Interviewer: Which surface does this 79-residue minibinder cover on the TnpV protein from Collinsella intestinalis?

The target is: MAKFVTSRPFSGVRQIKFEQLLETNPEWVAQVSERELEDYLYALEKRYQDRCHQLVEENWEKVLAADPTVQGTATAITVGETISARAREIAMSELLEA

The starting binder is: SERERKEKIVLAGSKILLRQLFDFNQNIRNQKMLVKNDDDDDGDEEEKQRIISPLDAPFAAAKSILAPKFESLWIWLNS

Predicted complex (target, then binder):
């Protein structure tokens, strides 16, 4: 099947974890139903999202403790994007270790 | 004090705004990953087009919506 390798049934972090599971535990992936696989990946995605939210909030508090004026400018958006990228890196590492 | 109370309210509000920014950006990233792989040829040129084109406009729109809200919190705090 020419499209077999390029088929991506999930999106975002769910697809990333699915690809890891195919490499690390293909026997389990072959044994579970599609619904069980979807539920598992959605549960992990929720954990990832909750972890990102936690990290963003914690780091925002630290930024403001160091410089409260960040809140009042367009700089808040740039700082928020930086914090979010860092949170995604940390939460992704944790997701792939799960 | 009144200032300390306002500071707590502004912190809570800014956390809500940062969550909205994160969620918006995450939805765009998820949409890009879904579209990327449906019809792709395996070529470096397509990845260069992807890097250049789809995310910048939606992110700029999100920034233009959220930046005034951060400013409003700051103005209220210092009023």
């Amino acid at each position: 099947m020419a499209k077999f390798v390029t088929s991506r049934p999930f999106s975002g972090v769910r697809q990333i974890k699915f690809e890891q599971l195919l490499e690390t535990n293909p026997e389990w992936v072959a044994q579970v139903s599609e619904r069980e696989l979807e539920d598992y990946l959605y549960a992990l995605e929720k954990r990832y999202q909750d972890r990102c939210h936690q990290l963003v909030e914690e780091n925002w508090e630290k930024v403001l403790a160091a410089d409260p004026t960040v809140q009042g400018t367009a700089t808040a958006i740039t700082v928020g994007e930086t914090i979010s990228a860092r949170a995604r890196e940390i939460a992704m590492s944790e997701l792939l270790e799960a | 004090s009144e200032r300390e109370r306002k500071e707590k309210i502004v912190l809570a509000g800014s956390k809500i705004l940062l969550r909205q920014l994160f969620d918006f950006n995450q939805n765009i990233r998820n949409q890009k990953m879904l579209v990327k792989n449906d019809d792709d040829d395996d070529g470096d040129e397509e990845e260069k087009q992807r890097i250049i084109s789809p995310l910048d406009a939606p992110f700029a729109a999100a920034k233009s919506i959220l930046a005034p809200k951060f400013e409003s919190l700051w103005i209220w705090l210092n009023s």

Designer: It covers a mostly helical surface that mixes hydrophobic and charged side chains, plus a nearby loop. Every structure and outcome here comes from computational prediction, not measurement.

Interviewer: What happens with the substitution Phe22 to His, in the binder's first helix?

Designer: The mutant greatly underperforms the parent sequence in silico. Phe22 rests against the target's Cys52, His53, Ser84 and Arg88, but with histidine no reliable complex is predicted. A smaller, more polar ring may supply too little packing in this sequence, so Phe22 stays.

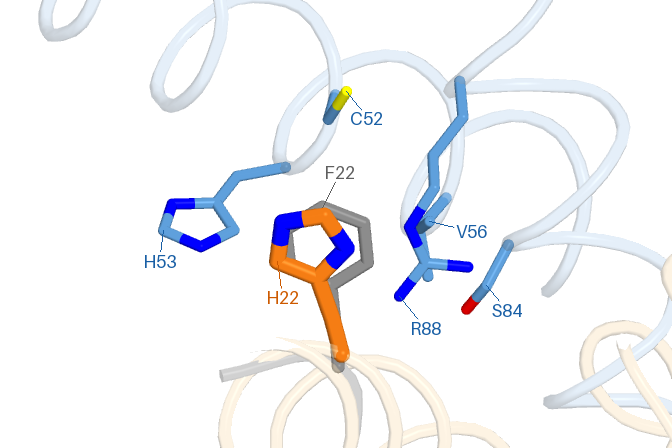
Phe22 to His, overlaid on the parent pose near target Cys52, His53, Ser84 and Arg88, with the old side chain gray, the new orange and target residues blue. Here and below, any dashes link polar atoms that lie close in one sampled model; some don't hold up in repeat predictions, and the text doesn't count them.

Interviewer: And Ser14 to Ala, in the same helix?

Designer: It also underperforms by a wide margin and is dropped. Ser14 lies against the target's Trp60 and hydrogen-bonds to it. Alanine lacks the hydroxyl for that bond, which may be why the mutant cannot be placed with confidence.

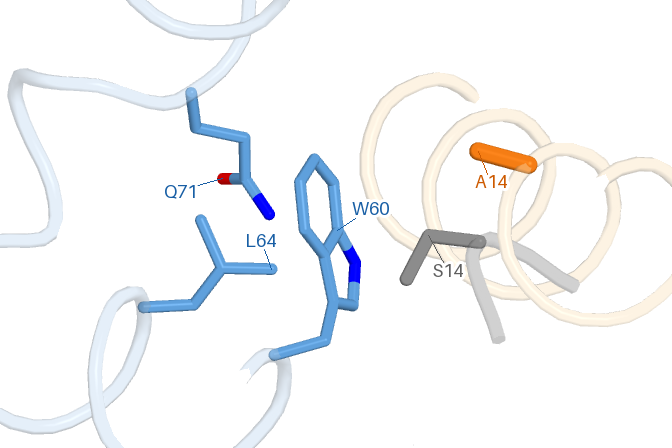
Ser14 to Ala, beside target Trp60, Leu64 and Gln71.

Interviewer: What about Leu66 to Val, in the second helix?

Designer: In silico it underperforms badly, so leucine stays. Leu66 only grazes the target's Ile77, which hardly explains why the mutant has no dependable docking. Valine's branching near the backbone suits helices less well, so the cost could lie in the binder's fold.

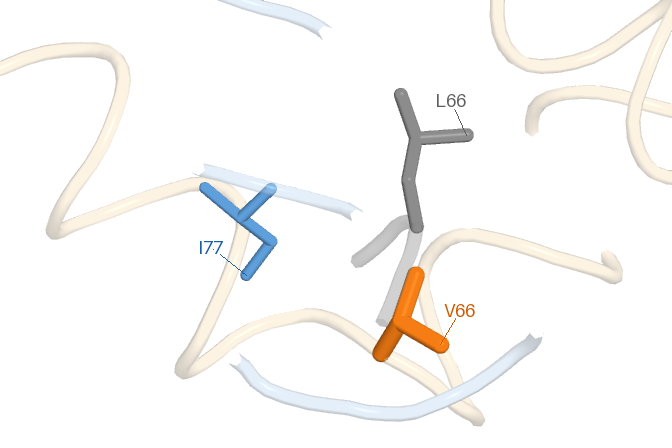
Leu66 to Val, near target Ile77.

Interviewer: How does Gln26 to Asn fare, in the first helix?

Designer: This mutant underperforms and is set aside. Gln26 hydrogen-bonds to the target's Arg88, whereas asparagine, one carbon shorter, merely brushes Arg88 and Gln49. The lost reach seems to outweigh a new contact between binder Leu21 and target Gly80.

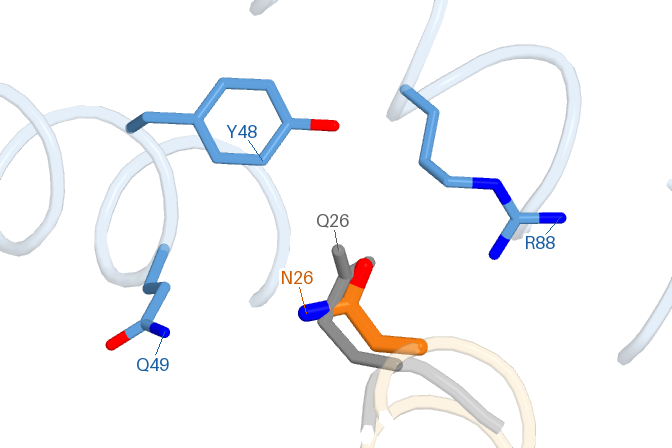
Gln26 to Asn, with target Tyr48, Gln49 and Arg88.

Interviewer: And Ser53 to Ala, in the binder's second helix?

Designer: It outperforms the parent sequence in silico and is carried forward. Neither residue makes lasting contact with the target, so the interface offers no explanation. Alanine favors helices and may steady this one.

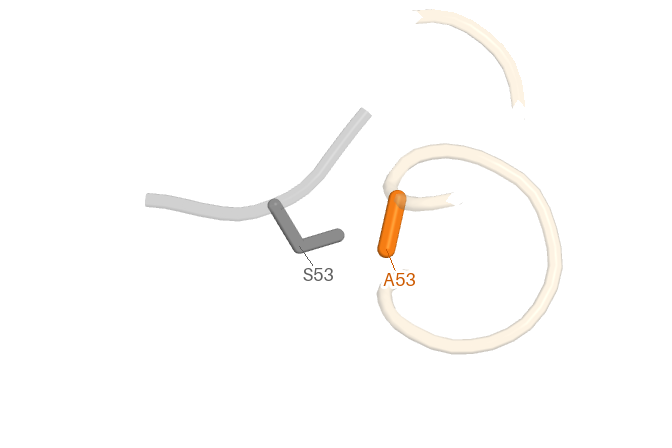
Ser53 to Ala, with no target residue close enough to show.

Interviewer: With Ala53 in place, what does Ser14 to Gln do?

Designer: The mutant outperforms its parent, and Gln14 is kept. Glutamine preserves the packing and hydrogen bond with target Trp60 and adds a hydrogen bond to target Gln71. Given the alanine result, this site seems to reward a polar group, especially one with longer reach. Elsewhere, binder Asn30 and Met33 gain contacts with target Gly12 and Ile16 respectively, while binder Trp74 loses target Pro68 and Thr69.

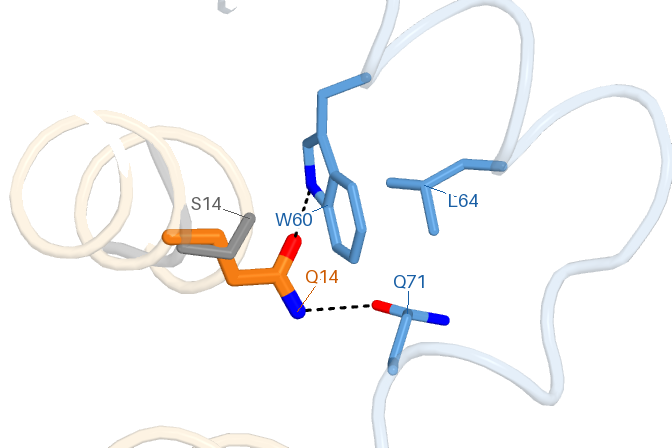
Ser14 to Gln, beside target Trp60, Leu64 and Gln71.

Interviewer: What does Phe22 to His do in this background?

Designer: It performs about the same as the parent sequence and is not adopted. Histidine still meets target Cys52, Ser84 and Arg88, trading the packing against His53 for a hydrogen bond to Ser84. Binder Asn30 also lets go of target Gly12. Perhaps Ala53 and Gln14 make the design less dependent on phenylalanine.

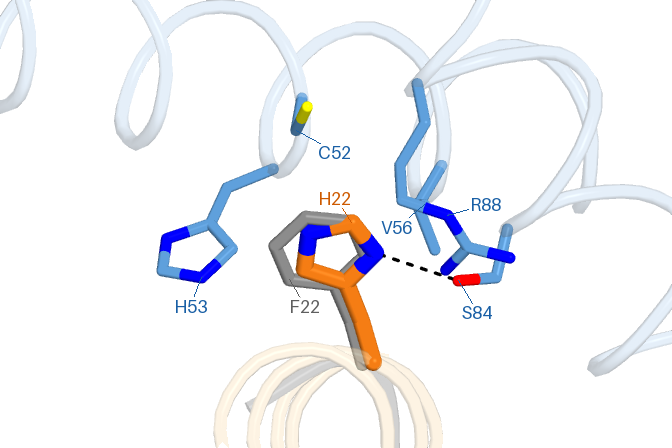
Phe22 to His, among target Cys52, His53, Ser84 and Arg88.

Interviewer: And Asn25 to Ala, in the first helix?

Designer: That mutant underperforms severely in silico, so Asn25 stays. Asparagine only skims target Glu81 and Arg88, and alanine makes no persistent contact. Yet the binder shifts, parting its Leu21 from target Gly80 and its Arg29 from target Arg88. Asn25 may help set the binder's orientation.

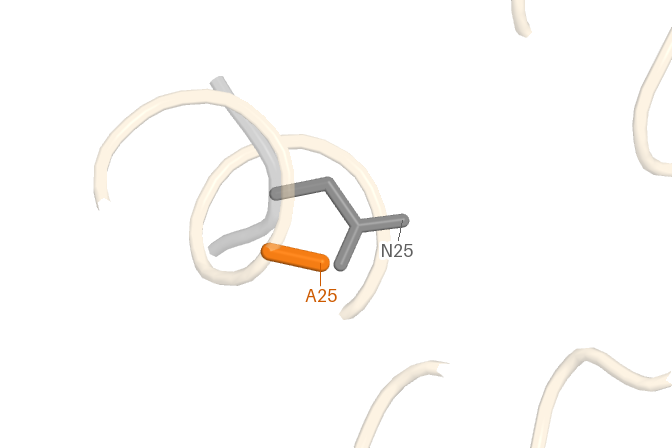
Asn25 to Ala, with the old binder overlaid on the new pose.

Interviewer: Further along that helix, what about Asn37 to Glu?

Designer: It comes out level, and the parent sequence stands. Asn37 lightly touches target Gln15. Glutamate packs and forms a salt bridge with target Arg8, but it also approaches target Glu19, so attraction and repulsion may cancel.

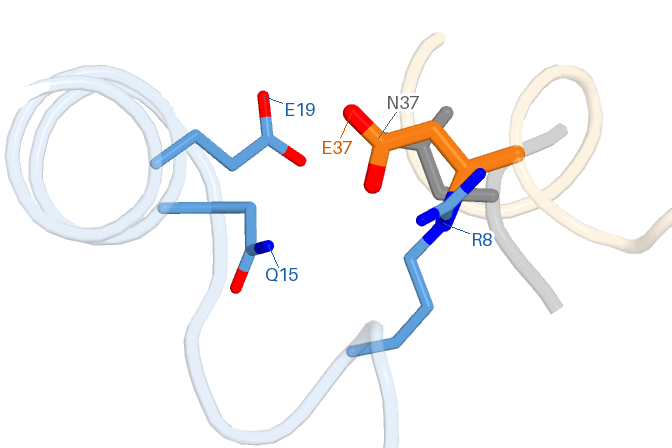
Asn37 to Glu, with target Arg8, Gln15 and Glu19.

Interviewer: How about Phe70 to Asp, in the second helix?

Designer: The mutant heavily underperforms and is discarded. Phe70 covers the target's Ala76 and Ile77, while aspartate yields no convincing complex. A short, charged side chain is costly to bury and is probably a poor partner for that hydrophobic patch.

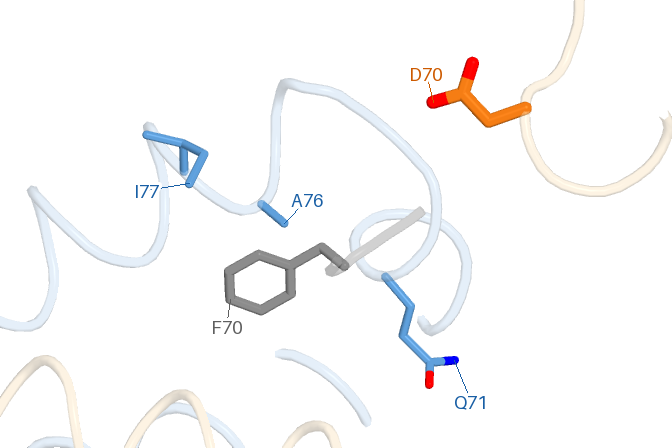
Phe70 to Asp, overlaid on the parent pose near target Gln71, Ala76 and Ile77.

Interviewer: And Asp23 to Pro, in the first helix?

Designer: In silico it underperforms sharply, so Asp23 remains. Aspartate hydrogen-bonds to target His53, and with proline the binder's placement becomes uncertain. Proline removes that bonding group and tends to break helices, and either effect could be responsible.

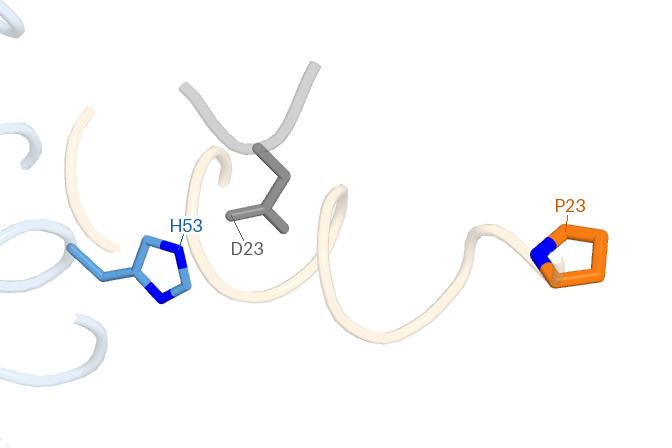
Asp23 to Pro, overlaid on the parent pose beside target His53.

Interviewer: What comes of Pro58 to Glu, in the second helix?

Designer: This mutant outperforms in silico and becomes the parent sequence. Neither residue holds a contact with the target, and binder Asn30 loses target Gly12, so contacts don't account for the gain. Removing a proline plausibly makes the helix more regular.

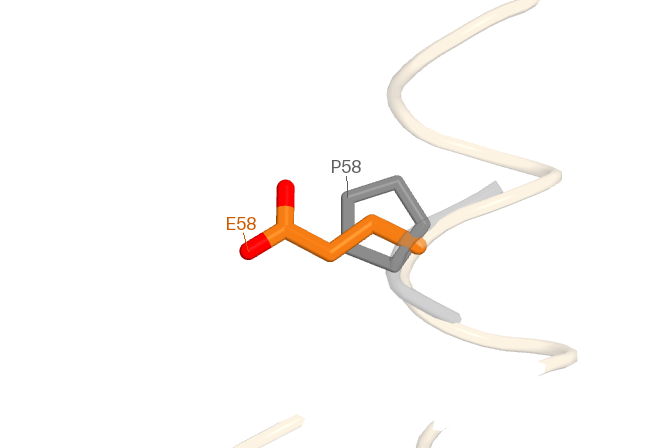
Pro58 to Glu, with no target residue near enough to draw.

Interviewer: And Ser64 to Ala, in the same helix?

Designer: It roughly matches the parent and is left out. Neither side chain steadily engages the target, although binder Asn30 regains target Gly12. Swapping a helical serine for alanine evidently doesn't help everywhere.

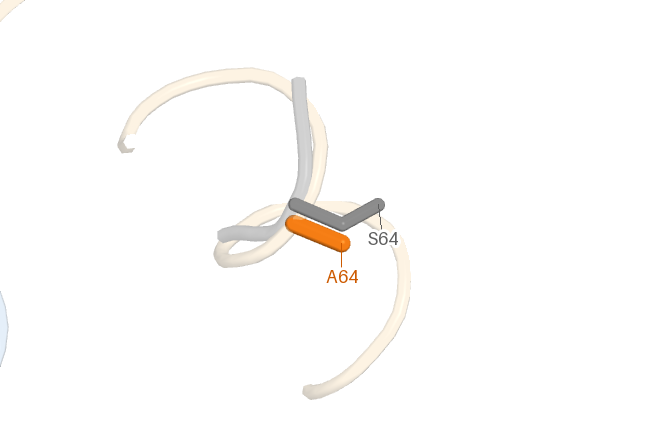
Ser64 to Ala, with no target residue in range.

Interviewer: With Glu58 present, how does Phe22 to His fare?

Designer: The two sequences are about even, and Phe22 stays. Histidine again gives up target His53, keeps Cys52, Ser84 and Arg88, and hydrogen-bonds to Ser84. That bond may offset the lost packing once the rest of the binder supports the pose.

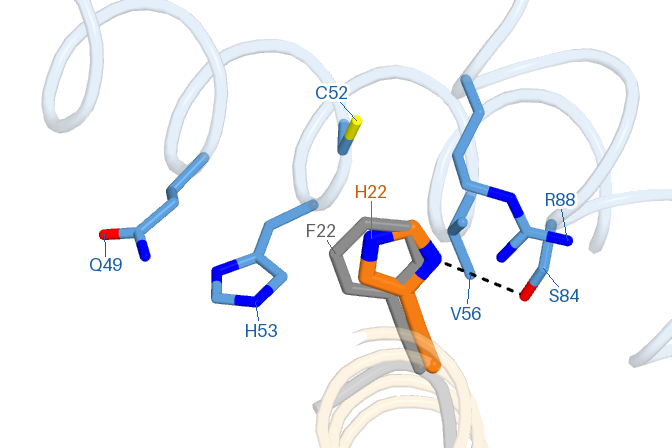
Phe22 to His, near target Gln49, Cys52, His53, Ser84 and Arg88.

Interviewer: What about Trp74 to Thr, in the second helix?

Designer: There is little change in silico, so the substitution isn't kept. Tryptophan leans on target Gln71, whereas threonine hydrogen-bonds to that residue's backbone, and binder Leu18 loses target Val56. A bulky ring appears to be optional here.

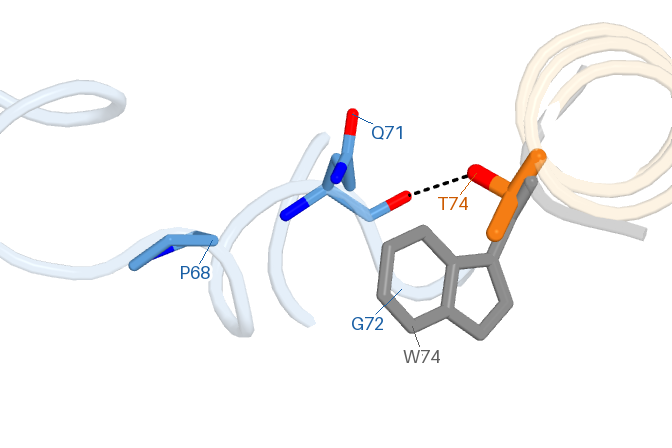
Trp74 to Thr, beside target Pro68, Gln71 and Gly72.

Interviewer: And Lys15 to Tyr, in the first helix?

Designer: By a large margin, the mutant underperforms, and lysine is retained. Lys15 lies along target Glu57 and Glu61, forming a salt bridge with the latter. Tyrosine gives no trustworthy arrangement, probably because a bulky neutral ring cannot complement that acidic patch.

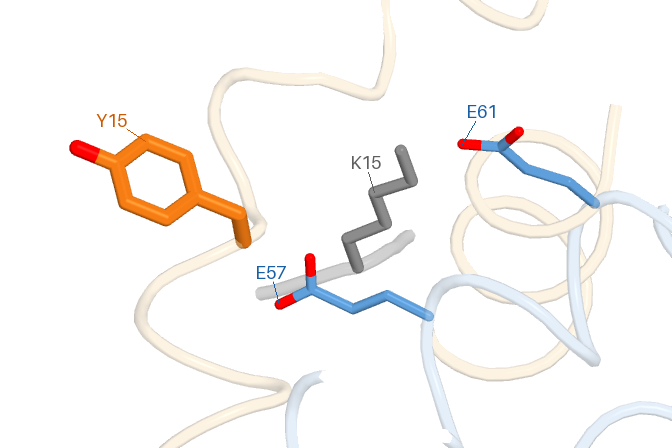
Lys15 to Tyr, overlaid on the parent pose near target Glu57 and Glu61.

Interviewer: What does Leu34 to Met do, in that helix?

Designer: It is on a par with the parent sequence, which stays. Both hydrophobic side chains make only glancing contact with Ser11 in the target's loop, so little changes at the interface.

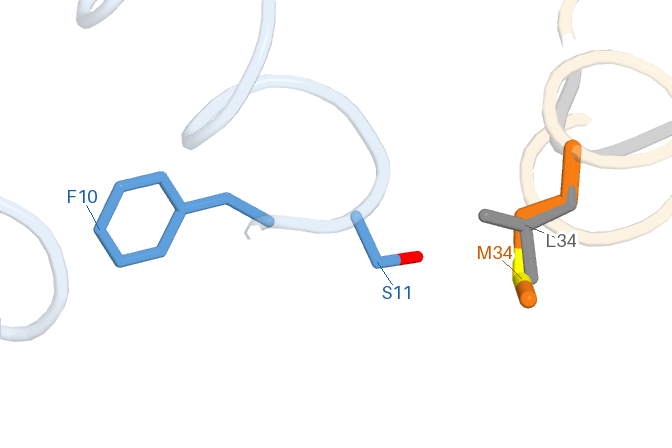
Leu34 to Met, near target Phe10 and Ser11.

Interviewer: Which design is best overall?

Designer: The one combining Ser14 to Gln, Ser53 to Ala and Pro58 to Glu. It far outperforms the starting binder in silico, and its interface is predicted with confidence.

Its sequence is: SERERKEKIVLAGQKILLRQLFDFNQNIRNQKMLVKNDDDDDGDEEEKQRIIAPLDAEFAAAKSILAPKFESLWIWLNS

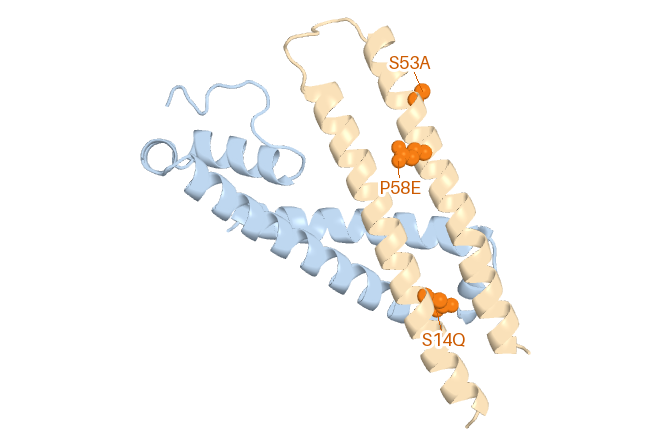
The final complex, with the target pale blue, the binder pale orange and the side chains that differ from the start as orange spheres.

Interviewer: So what does this target want from a binder?

Designer: The predictions favor a first helix with a long hydrogen-bonding side chain at 14, reaching target Trp60 and Gln71, and positive charges at 15 and 19, facing target Glu61 and Glu57. Binder Leu18 supplies hydrophobic packing against target Val56 and Trp60, and binder Asp23 bonds to target His53. Position 22 suits a ring, with phenylalanine more dependable across backgrounds than histidine. On the second helix, hydrophobic Phe70 covers target Ala76 and Ile77, and Lys63 pairs with target Glu81.

Away from the interface, the predictions favor helix-friendly residues at binder positions 53 and 58. They disfavor alanine at 14, tyrosine at 15, proline at 23, a shorter side chain at 26 and aspartate at 70. They also argue against trimming Asn25 or Leu66, however slight their contacts look.